# Antibody variants against a methylated-DNA–protein-cysteine methyltransferase

The surface this antibody Fv covers is formed by two helical stretches and their adjoining loops, where hydrophobic side chains lie among charged residues and exposed backbone. It belongs to a methylated-DNA–protein-cysteine methyltransferase, a DNA repair protein, from bacteria of the candidate phyla. All structures and outcomes here are computed predictions, untested by experiment.

Target sequence: MNKKSFKDKVLEIVANIPKGSTMTYKEVAIAAKSPRAFRAVGTIMAHNFNPKIPCHRVIKSSGQIGNYNRGGERKKQAILKQEKAI

Starting antibody: VH: EVQLVQSGAEVKKPGSSVKVSCKASGGSFRFNFYSWVRQAPGQGLEWMGGIILLSDVINYAQKFQGRVTITADESTSTAYMELSSLRSEDTAVYYCARLPHSSNLTPIWGQGTLVTVSS VL: NFMLTQPHSVSESPGKTVTISCTRSSGSIGSDNVYWYQQRPGSAPTTVIYRNNKRPSGVPDRFSGSIDSSSNSASLTISGLKTEDEADYYCQSSDFEKILYVFGGGTKLTVL

Predicted starting complex, target first:
């Protein structure tokens, strides 16, 4: 029973986004082989508090930053600017 | 910055197979989406397929389904493309490329590998 | 599936401006990003435009990209043409949900 769940796939994909890069929720969903599941990606990010998973690097497809469960949109934007991702 | 370095040119007989390698350096190998694109003499670029290690996604263009196999070895940061049942019309330059999968990434191309299929 | 159609060739004089079109056959050109590649004879392609209209570091600002929803097309515009711009140019887009990549047929730019 070693199949990765959708949640585990999403977390692994996000864990590998390097500093200076971002992905959209839809891009993560497609990479997890569930292209329509981008809302579920958002839910997974909202419930993730593991600091080793860089959830701040996942943004909306519009280019808008979006919410961040560790200090809100302003904090997320500040981190992304420091990383030169935006 | 990512660099993609491919294996050397090959001469093959019809009916045989060829396996081209593409070594990536200077980045996160698992993060990138690696594609194979070919170009026959005097012709345009043709996408063959690609691989994402993170999600175990491998996808092929319909034209090559059944003849192409794309793999990767994370321990050596190397992607591979194998094309079987070679025909003379498979003579082309084969490129590996990191094609765009993320908003911030620029596409990066390998130098190309000439495969000549001659009877 | 969709196709990207480019003119087979274009030519223009040094110092002038050329525009290369890339028309999508089905679905919206705006559904996915468009990329432009330059390929000189005997060389691998290099990127001149990514994400519709952005230039990689080192690409001169005389290269620009745009999207036109009304004609369902993308365009590469090269102003102040130089003889070194003579090359083949390819547009590329994708079908995001099918994880498929599509190249235009390519355009040979001649600088007279």
């Amino acid at each position: 029973m070693n199949k990765k769940s959708f949640k585990d796939k999403v977390l692994e994909i996000v864990a590998n986004i390097p500093k200076g890069s971002t992905m959209t929720y839809k891009e993560v969903a497609i990479a997890a082989k569930s292209p329509r599941a981008f809302r579920a990606v958002g839910t997974i990010m909202a419930h993730n508090f593991n600091p080793k998973i860089p959830c701040h690097r996942v943004i909306k497809s519009s280019g808008q930053i979006g919410n961040y469960n560790r200090g809100g949109e302003r904090k997320k934007q500040a981190i992304l600017k420091q990383e030169k991702a935006i | 910055e990512v660099q993609l370095v491919q294996s050397g040119a090959e001469v093959k007989k019809p009916g045989s197979s060829v396996k081209v390698s593409c070594k990536a350096s200077g980045g996160s190998f698992r993060f990138n989406f690696y594609s194979w694109v070919r170009q026959a003499p005097g012709q345009g670029l043709e996408w063959m397929g690609g691989i994402i290690l993170l999600s175990d996604v491998i996808n092929y263009a319909q034209k090559f389904q059944g003849r192409v196999t794309i793999t990767a070895d994370e321990s050596t940061s190397t992607a591979y493309m194998e094309l079987s049942s070679l025909r003379s019309e498979d003579t082309a330059v084969y490129y590996c490329a990191r094609l765009p999968h993320s908003s911030n990434l620029t596409p990066i191309w390998g130098q190309g590998t000439l495969v000549t299929v001659s009877s | 599936n969709f196709m990207l159609t480019q003119p087979h060739s274009v030519s223009e004089s040094p110092g002038k401006t050329v525009t290369i079109s890339c028309t999508r056959s089905s679905g919206s050109i705006g559904s996915d990003n468009v990329y432009w590649y330059q390929q000189r004879p005997g060389s691998a392609p290099t990127t001149v435009i990514y994400r519709n209209n952005k230039r990689p570091s080192g690409v001169p600002d005389r290269f620009s990209g745009s999207i036109d929803s009304s004609s369902n097309s993308a365009s590469l515009t090269i102003s102040g043409l130089k003889t070194e711009d003579e090359a083949d140019y390819y547009c590329q887009s994708s079908d995001f949900e099918k994880i498929l990549y599509v190249f235009g047929g390519g355009t040979k730019l001649t600088v007279l």

Antibody residues are marked heavy or light and numbered sequentially along each chain; residues without a chain name belong to the target. At the start, heavy R30 and heavy F31 in CDR-H1 meet E12 and the loop around P18. CDR-H2 touches I13, N16, A31 and K33, CDR-H3 hydrogen-bonds to backbone around T22, and CDR-L3 rests on the helix bearing K26 and I30.

1. What does heavy F31W with light F96L do to the starting design? Predicted affinity increases, and the variant becomes the current lead. Heavy W31 keeps the phenylalanine's contacts with I17, P18 and M23 and trades S21 for N16. Light L96 only grazes E27 and I30, where the ring had lain against both and K26, while heavy N104 gains a hydrogen bond to the T22 backbone. The broader indole may cover the loop better, but neither mutation is tested alone.

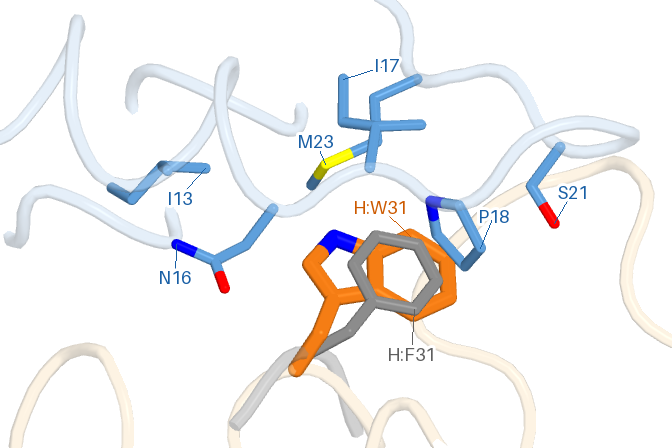
Heavy F31W beside N16, I17, P18 and M23, with the old side chain gray, the new one orange and target residues blue. Here and below, any dashes link polar atoms that lie close in one sampled model; some don't hold up in repeat predictions, and the text doesn't count them.

2. How does the current lead respond to heavy R30K/W31I/S55Q/V57E? The variant scores far below it and has no reliable pose. The replaced residues supplied the E12 salt bridge, the aromatic cover around P18, a hydrogen bond to the A31 backbone and packing against K33. Disturbing so much at once plausibly costs the interface, though no single mutation can be blamed.

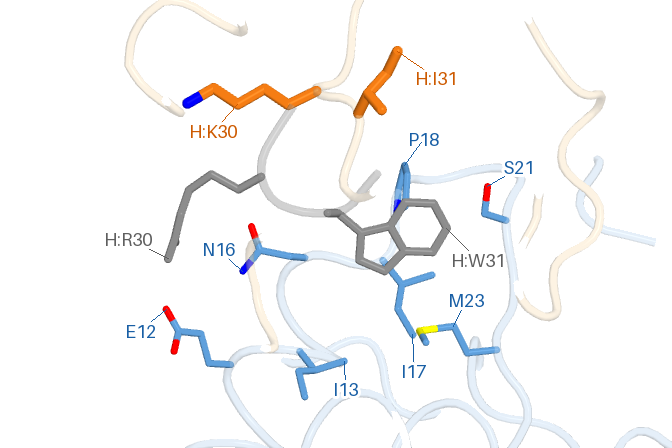
Heavy R30K/W31I laid onto the earlier pose, near E12, N16, P18 and M23.

3. What follows from heavy R30F/L54D/V57L/L105I? The set is predicted to be severely damaging, and the antibody's placement becomes uncertain. Phenylalanine cannot reproduce the salt bridge from heavy R30 to E12. Aspartate also puts a negative charge where heavy L54 lay against E12, I13 and N16, so repulsion may add to the loss.

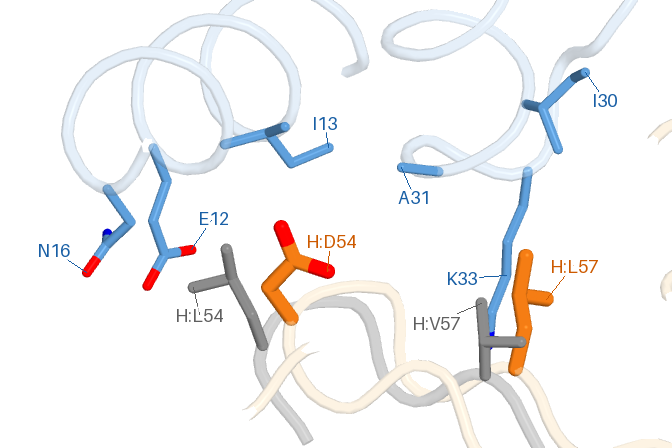
Heavy L54D/V57L overlaid on the earlier pose, with E12, I13, N16 and K33.

4. Where does heavy R30K/D56T rank? It comes out far behind in the prediction, with no dependable pose. Lysine keeps the charge of heavy R30 but may pair with E12 less well than the longer arginine. Heavy D56 bonded to K33 through its backbone, which a branched threonine could distort. Either mutation, or both, could be responsible.

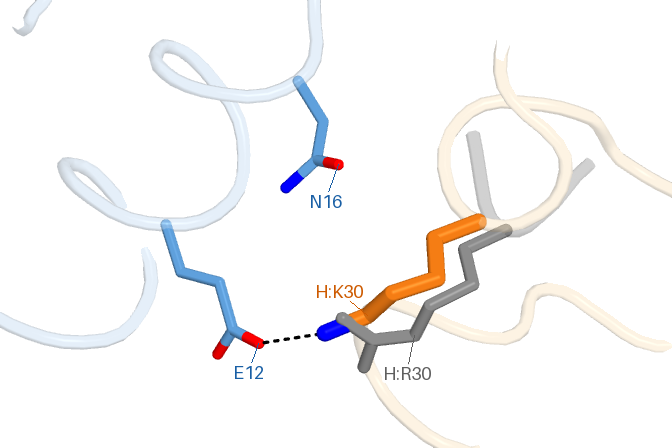
Heavy R30K next to E12 and N16.

5. How does heavy W31F/S102P compare? It scores below the current lead. Heavy F31 retains I17, P18 and M23 but loses N16. Heavy P102 leans on M23 and lacks the hydroxyl that bonded to the T22 backbone. Although heavy S103 gains a hydrogen bond to E27, heavy V57 leaves K33 and heavy N104 loses its bonds to T22 and A85. The result fits a preference for tryptophan without isolating it.

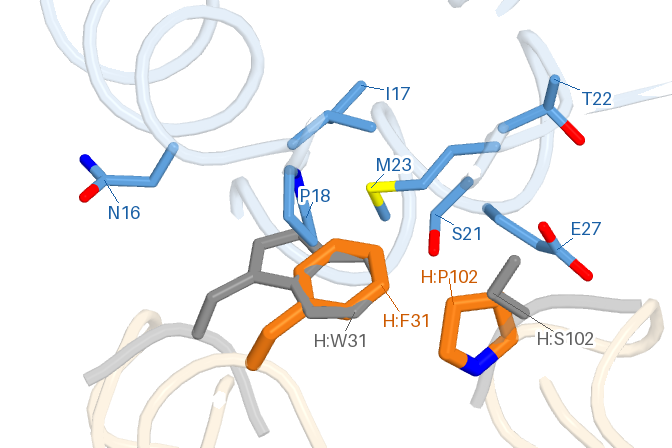
Heavy W31F/S102P among N16, P18, T22 and M23.

6. What is the effect of heavy S28M/D56E/S102D/N104S? Predicted affinity decreases sharply, and the new contacts cannot be trusted. In the current lead, heavy S28 brushes P18, heavy D56 bonds to K33, and heavy S102 and heavy N104 both bond to the T22 backbone. An aspartate at heavy 102 might sit poorly near E27, but this round cannot separate the mutations.

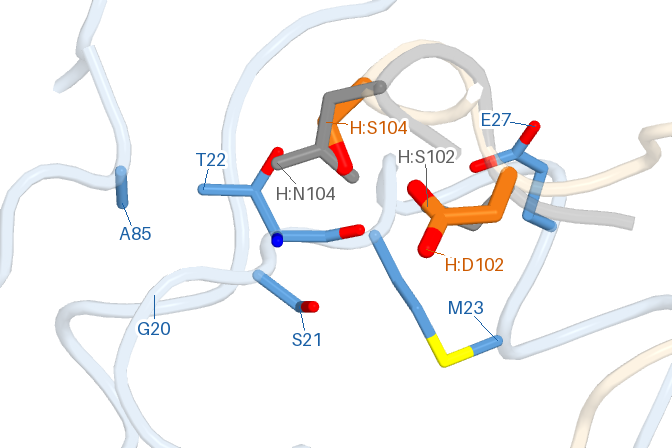
Heavy S102D/N104S with G20, T22, E27 and A85.

7. How does heavy S55F/S102Y/L105Y fare together with light L96V? The combination is predicted to be deleterious. Heavy F55 exchanges hydrogen bonds to A31 and K33 for contact with I13, and heavy Y102 exchanges the T22 bond for packing against M23, I30 and A31. Heavy Y105 finds no lasting partner, while light V96 settles on I30. The E12 salt bridge and the contacts of heavy L54 with E12 and I13 disappear, suggesting that the added bulk displaces more useful interactions.

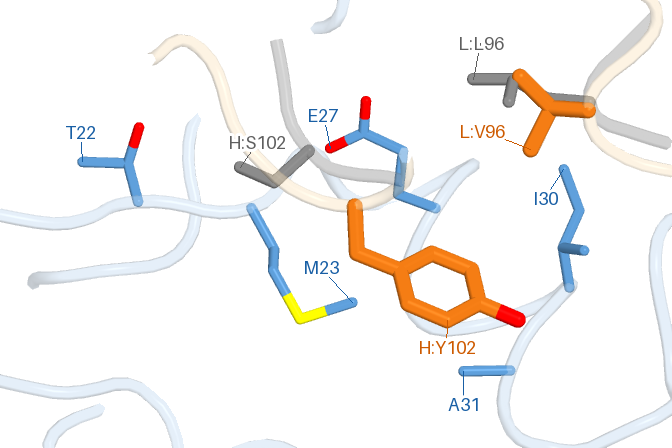
Heavy S102Y and light L96V near T22, M23, I30 and A31.

8. What happens with heavy D56Y alone? It comes out behind in the prediction, and its pose is unresolved. Heavy D56 reached K33 through a backbone hydrogen bond, which tyrosine could also make in principle, so that contact does not explain the loss. The large ring may be hard for this loop to accommodate.

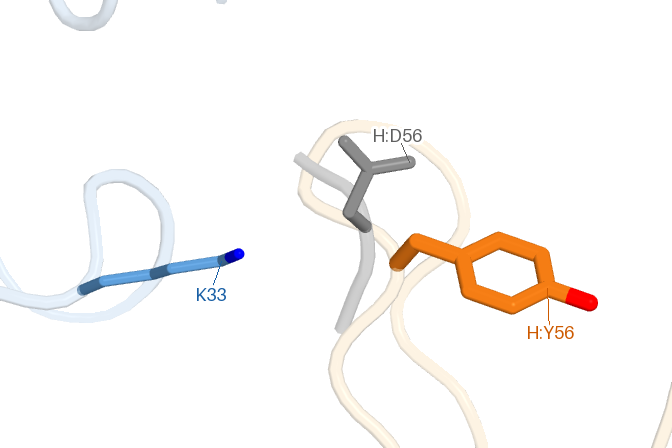
Heavy D56Y beside K33.

9. What comes of heavy L54H/S102Y/S103I plus light L96M? The variant scores far below the current lead, without a credible docking arrangement. A polar ring replaces heavy L54 against I13, and larger residues replace the CDR-H3 serines that bonded to T22 and E27. These seem likelier causes than the change at light L96, which had little contact to lose.

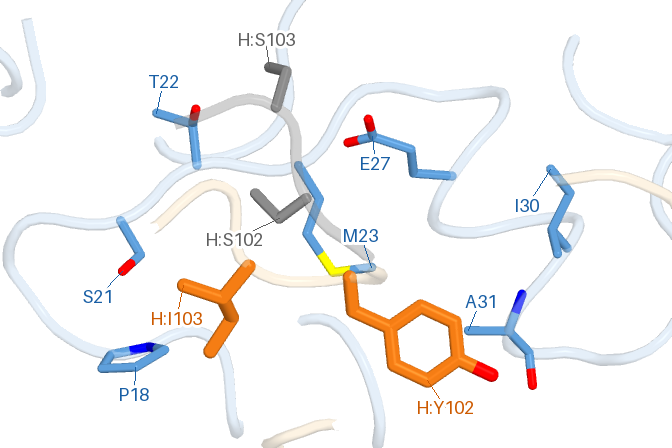
Heavy S102Y/S103I placed on the earlier pose, near T22, M23 and E27.

10. Does heavy W31Y/L54V alter the prediction? Yes, it is predicted to be strongly deleterious, and no clear pose emerges. Heavy W31 and heavy L54 together covered E12, I13, N16, I17, P18 and M23. Both replacements keep the general chemical class but are smaller, which suggests that reach and shape matter at one or both positions.

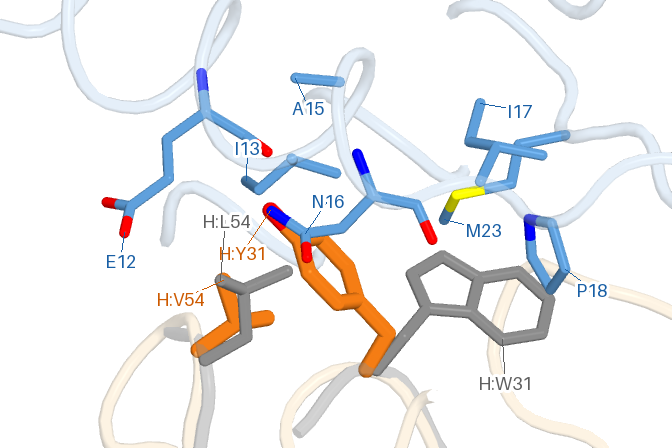
Heavy W31Y/L54V superimposed on the earlier pose, with I13, N16, P18 and M23.

11. What does heavy N104S do by itself? Predicted affinity increases greatly, making this the current lead. The asparagine bonded to the backbone of G20, T22 and A85 and touched S21. Serine keeps only the T22 bond and nestles against S21 and T22, so a compact fit appears to outweigh additional hydrogen bonds. The same mutation was part of round 6, which shows how a group can conceal a useful member.

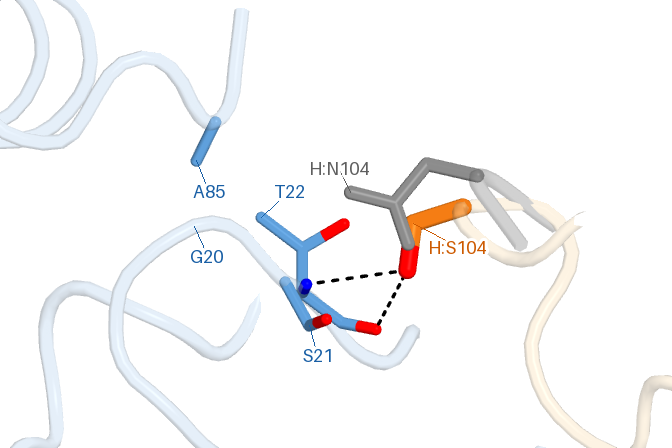
Heavy N104S beside G20, S21, T22 and A85.

12. What if heavy D56A/S102A/L105V and light I99Y are added? They are predicted to be beneficial and pass into the current lead. Light Y99 lies against I30, which the isoleucine only brushed. Heavy A56 preserves the backbone bond to K33, and heavy S55 gains packing against A31. Heavy A102 gives up the T22 bond for glancing contacts, while heavy V105 loses a faint touch on S21. Better packing at I30 and A31 may explain the gain, but the credit belongs to the set.

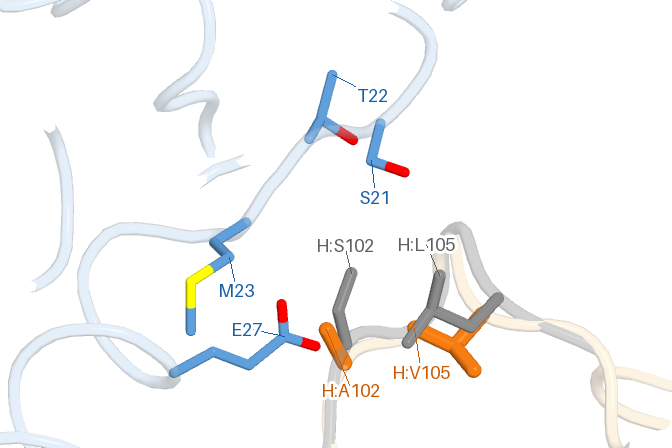
Heavy S102A/L105V with S21, T22, M23 and E27.

13. Where does heavy L54Y/S55I/S103K with light L96I stand? It comes out far behind in the prediction and adopts a different pose. Heavy Y54 leaves E12, I13 and N16 for M23 and E27, while heavy I55 moves from A31 and K33 to E27 and I30. Heavy K103 loses the backbone bond to E27, and light I96 ends up at S61. These new contacts apparently fail to compensate for the original CDR-H2 fit.

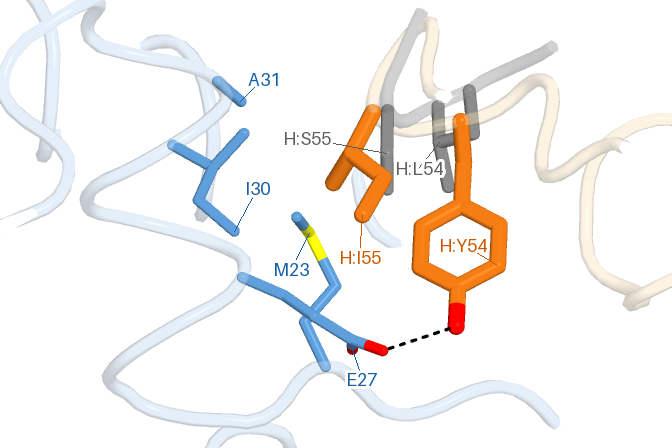
Heavy L54Y/S55I near M23, E27 and I30, with the old binder laid onto the new pose.

14. How does heavy W31Y/S104D perform? The pair is predicted to be highly damaging and leaves the pose in doubt. Tyrosine offers less surface than heavy W31 spread over the P18 loop, and aspartate brings charge to the spot where heavy S104 bonded to the T22 backbone. As in round 10, the tyrosine's share of the loss is unknown.

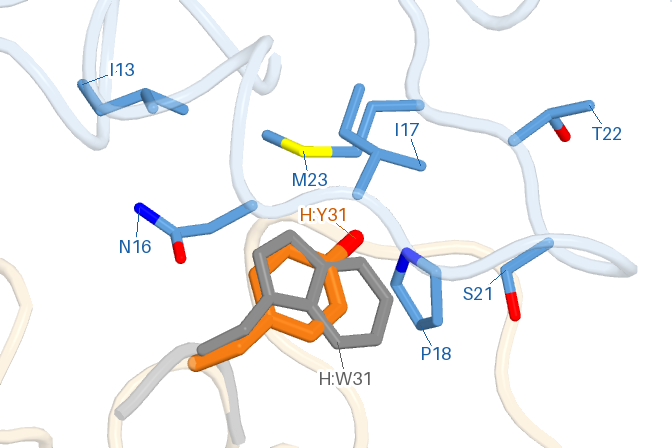
Heavy W31Y among N16, I17, P18, S21 and M23.

15. What about heavy S104Y on its own? Predicted affinity decreases steeply. The T22 bond is lost, and the tyrosine spreads over I17, P18, S21 and M23 as the pose shifts. Heavy W31 loses I17 and P18, and heavy S28 loses P18. New contacts appear, including heavy L54 with K4, but the tyrosine seems to compete with the tryptophan for one patch.

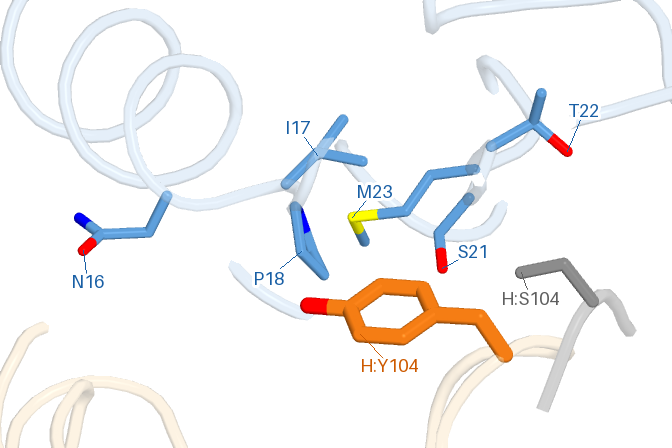
Heavy S104Y with I17, P18, S21, T22 and M23.

16. What results from heavy A102V/S104Y? This variant scores far below the current lead. Heavy V102 rests on M23, which alanine only grazed, and heavy Y104 again leaves T22 for the P18 patch, now bonding to the N16 backbone. In the shifted pose, heavy W31 trades I17 and P18 for I13, and heavy R30 approaches the like-charged K4. The repeated displacement supports the idea that tyrosine is too large here.

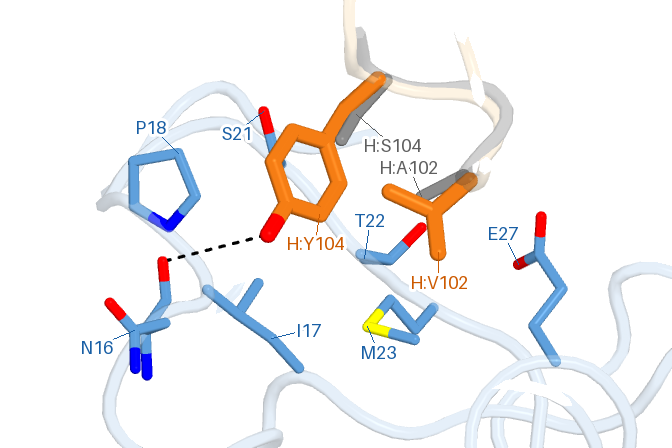
Heavy A102V/S104Y near N16, P18, T22 and M23, with the old binder overlaid on the new pose.

The best design overall comes from round 12 and scores far above the start. It carries heavy F31W/D56A/S102A/N104S/L105V and light F96L/I99Y, and its interface is modelled with confidence.

Final antibody: VH: EVQLVQSGAEVKKPGSSVKVSCKASGGSFRWNFYSWVRQAPGQGLEWMGGIILLSAVINYAQKFQGRVTITADESTSTAYMELSSLRSEDTAVYYCARLPHASSVTPIWGQGTLVTVSS VL: NFMLTQPHSVSESPGKTVTISCTRSSGSIGSDNVYWYQQRPGSAPTTVIYRNNKRPSGVPDRFSGSIDSSSNSASLTISGLKTEDEADYYCQSSDLEKYLYVFGGGTKLTVL

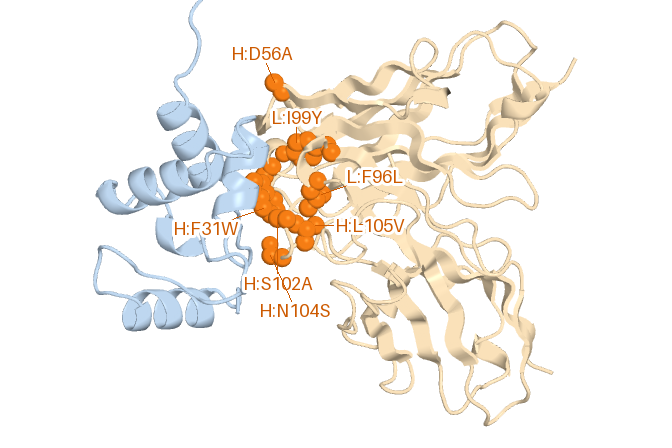
The whole final complex, with the target pale blue, the antibody pale orange and side chains that differ from the start as orange spheres.

Against this target, the predictions favor a broad tryptophan at heavy 31 over I17, P18 and M23, together with a small serine at heavy 104 against S21 and T22. The serine has the clearest support, since single mutations place it well above both asparagine and tyrosine.

Around them, the favored design has arginine at heavy 30 paired with E12 and leucine at heavy 54 against I13. Compact serine, alanine and valine at heavy 55 to 57 follow A31 and K33, and the backbone of heavy S103 bonds to E27. Light E97 supplies a negative charge for K26, and light Y99 an aromatic face for I30. These preferences are less certain, resting on modelled contacts and grouped mutations.

The predictions argue against tyrosine at heavy 104 or heavy 56. More tentatively, they disfavor shrinking heavy 31, replacing heavy R30 or heavy L54, and enlarging heavy 55, heavy 102 or heavy 103. Added packing appears worthwhile only when it leaves the main contacts in place.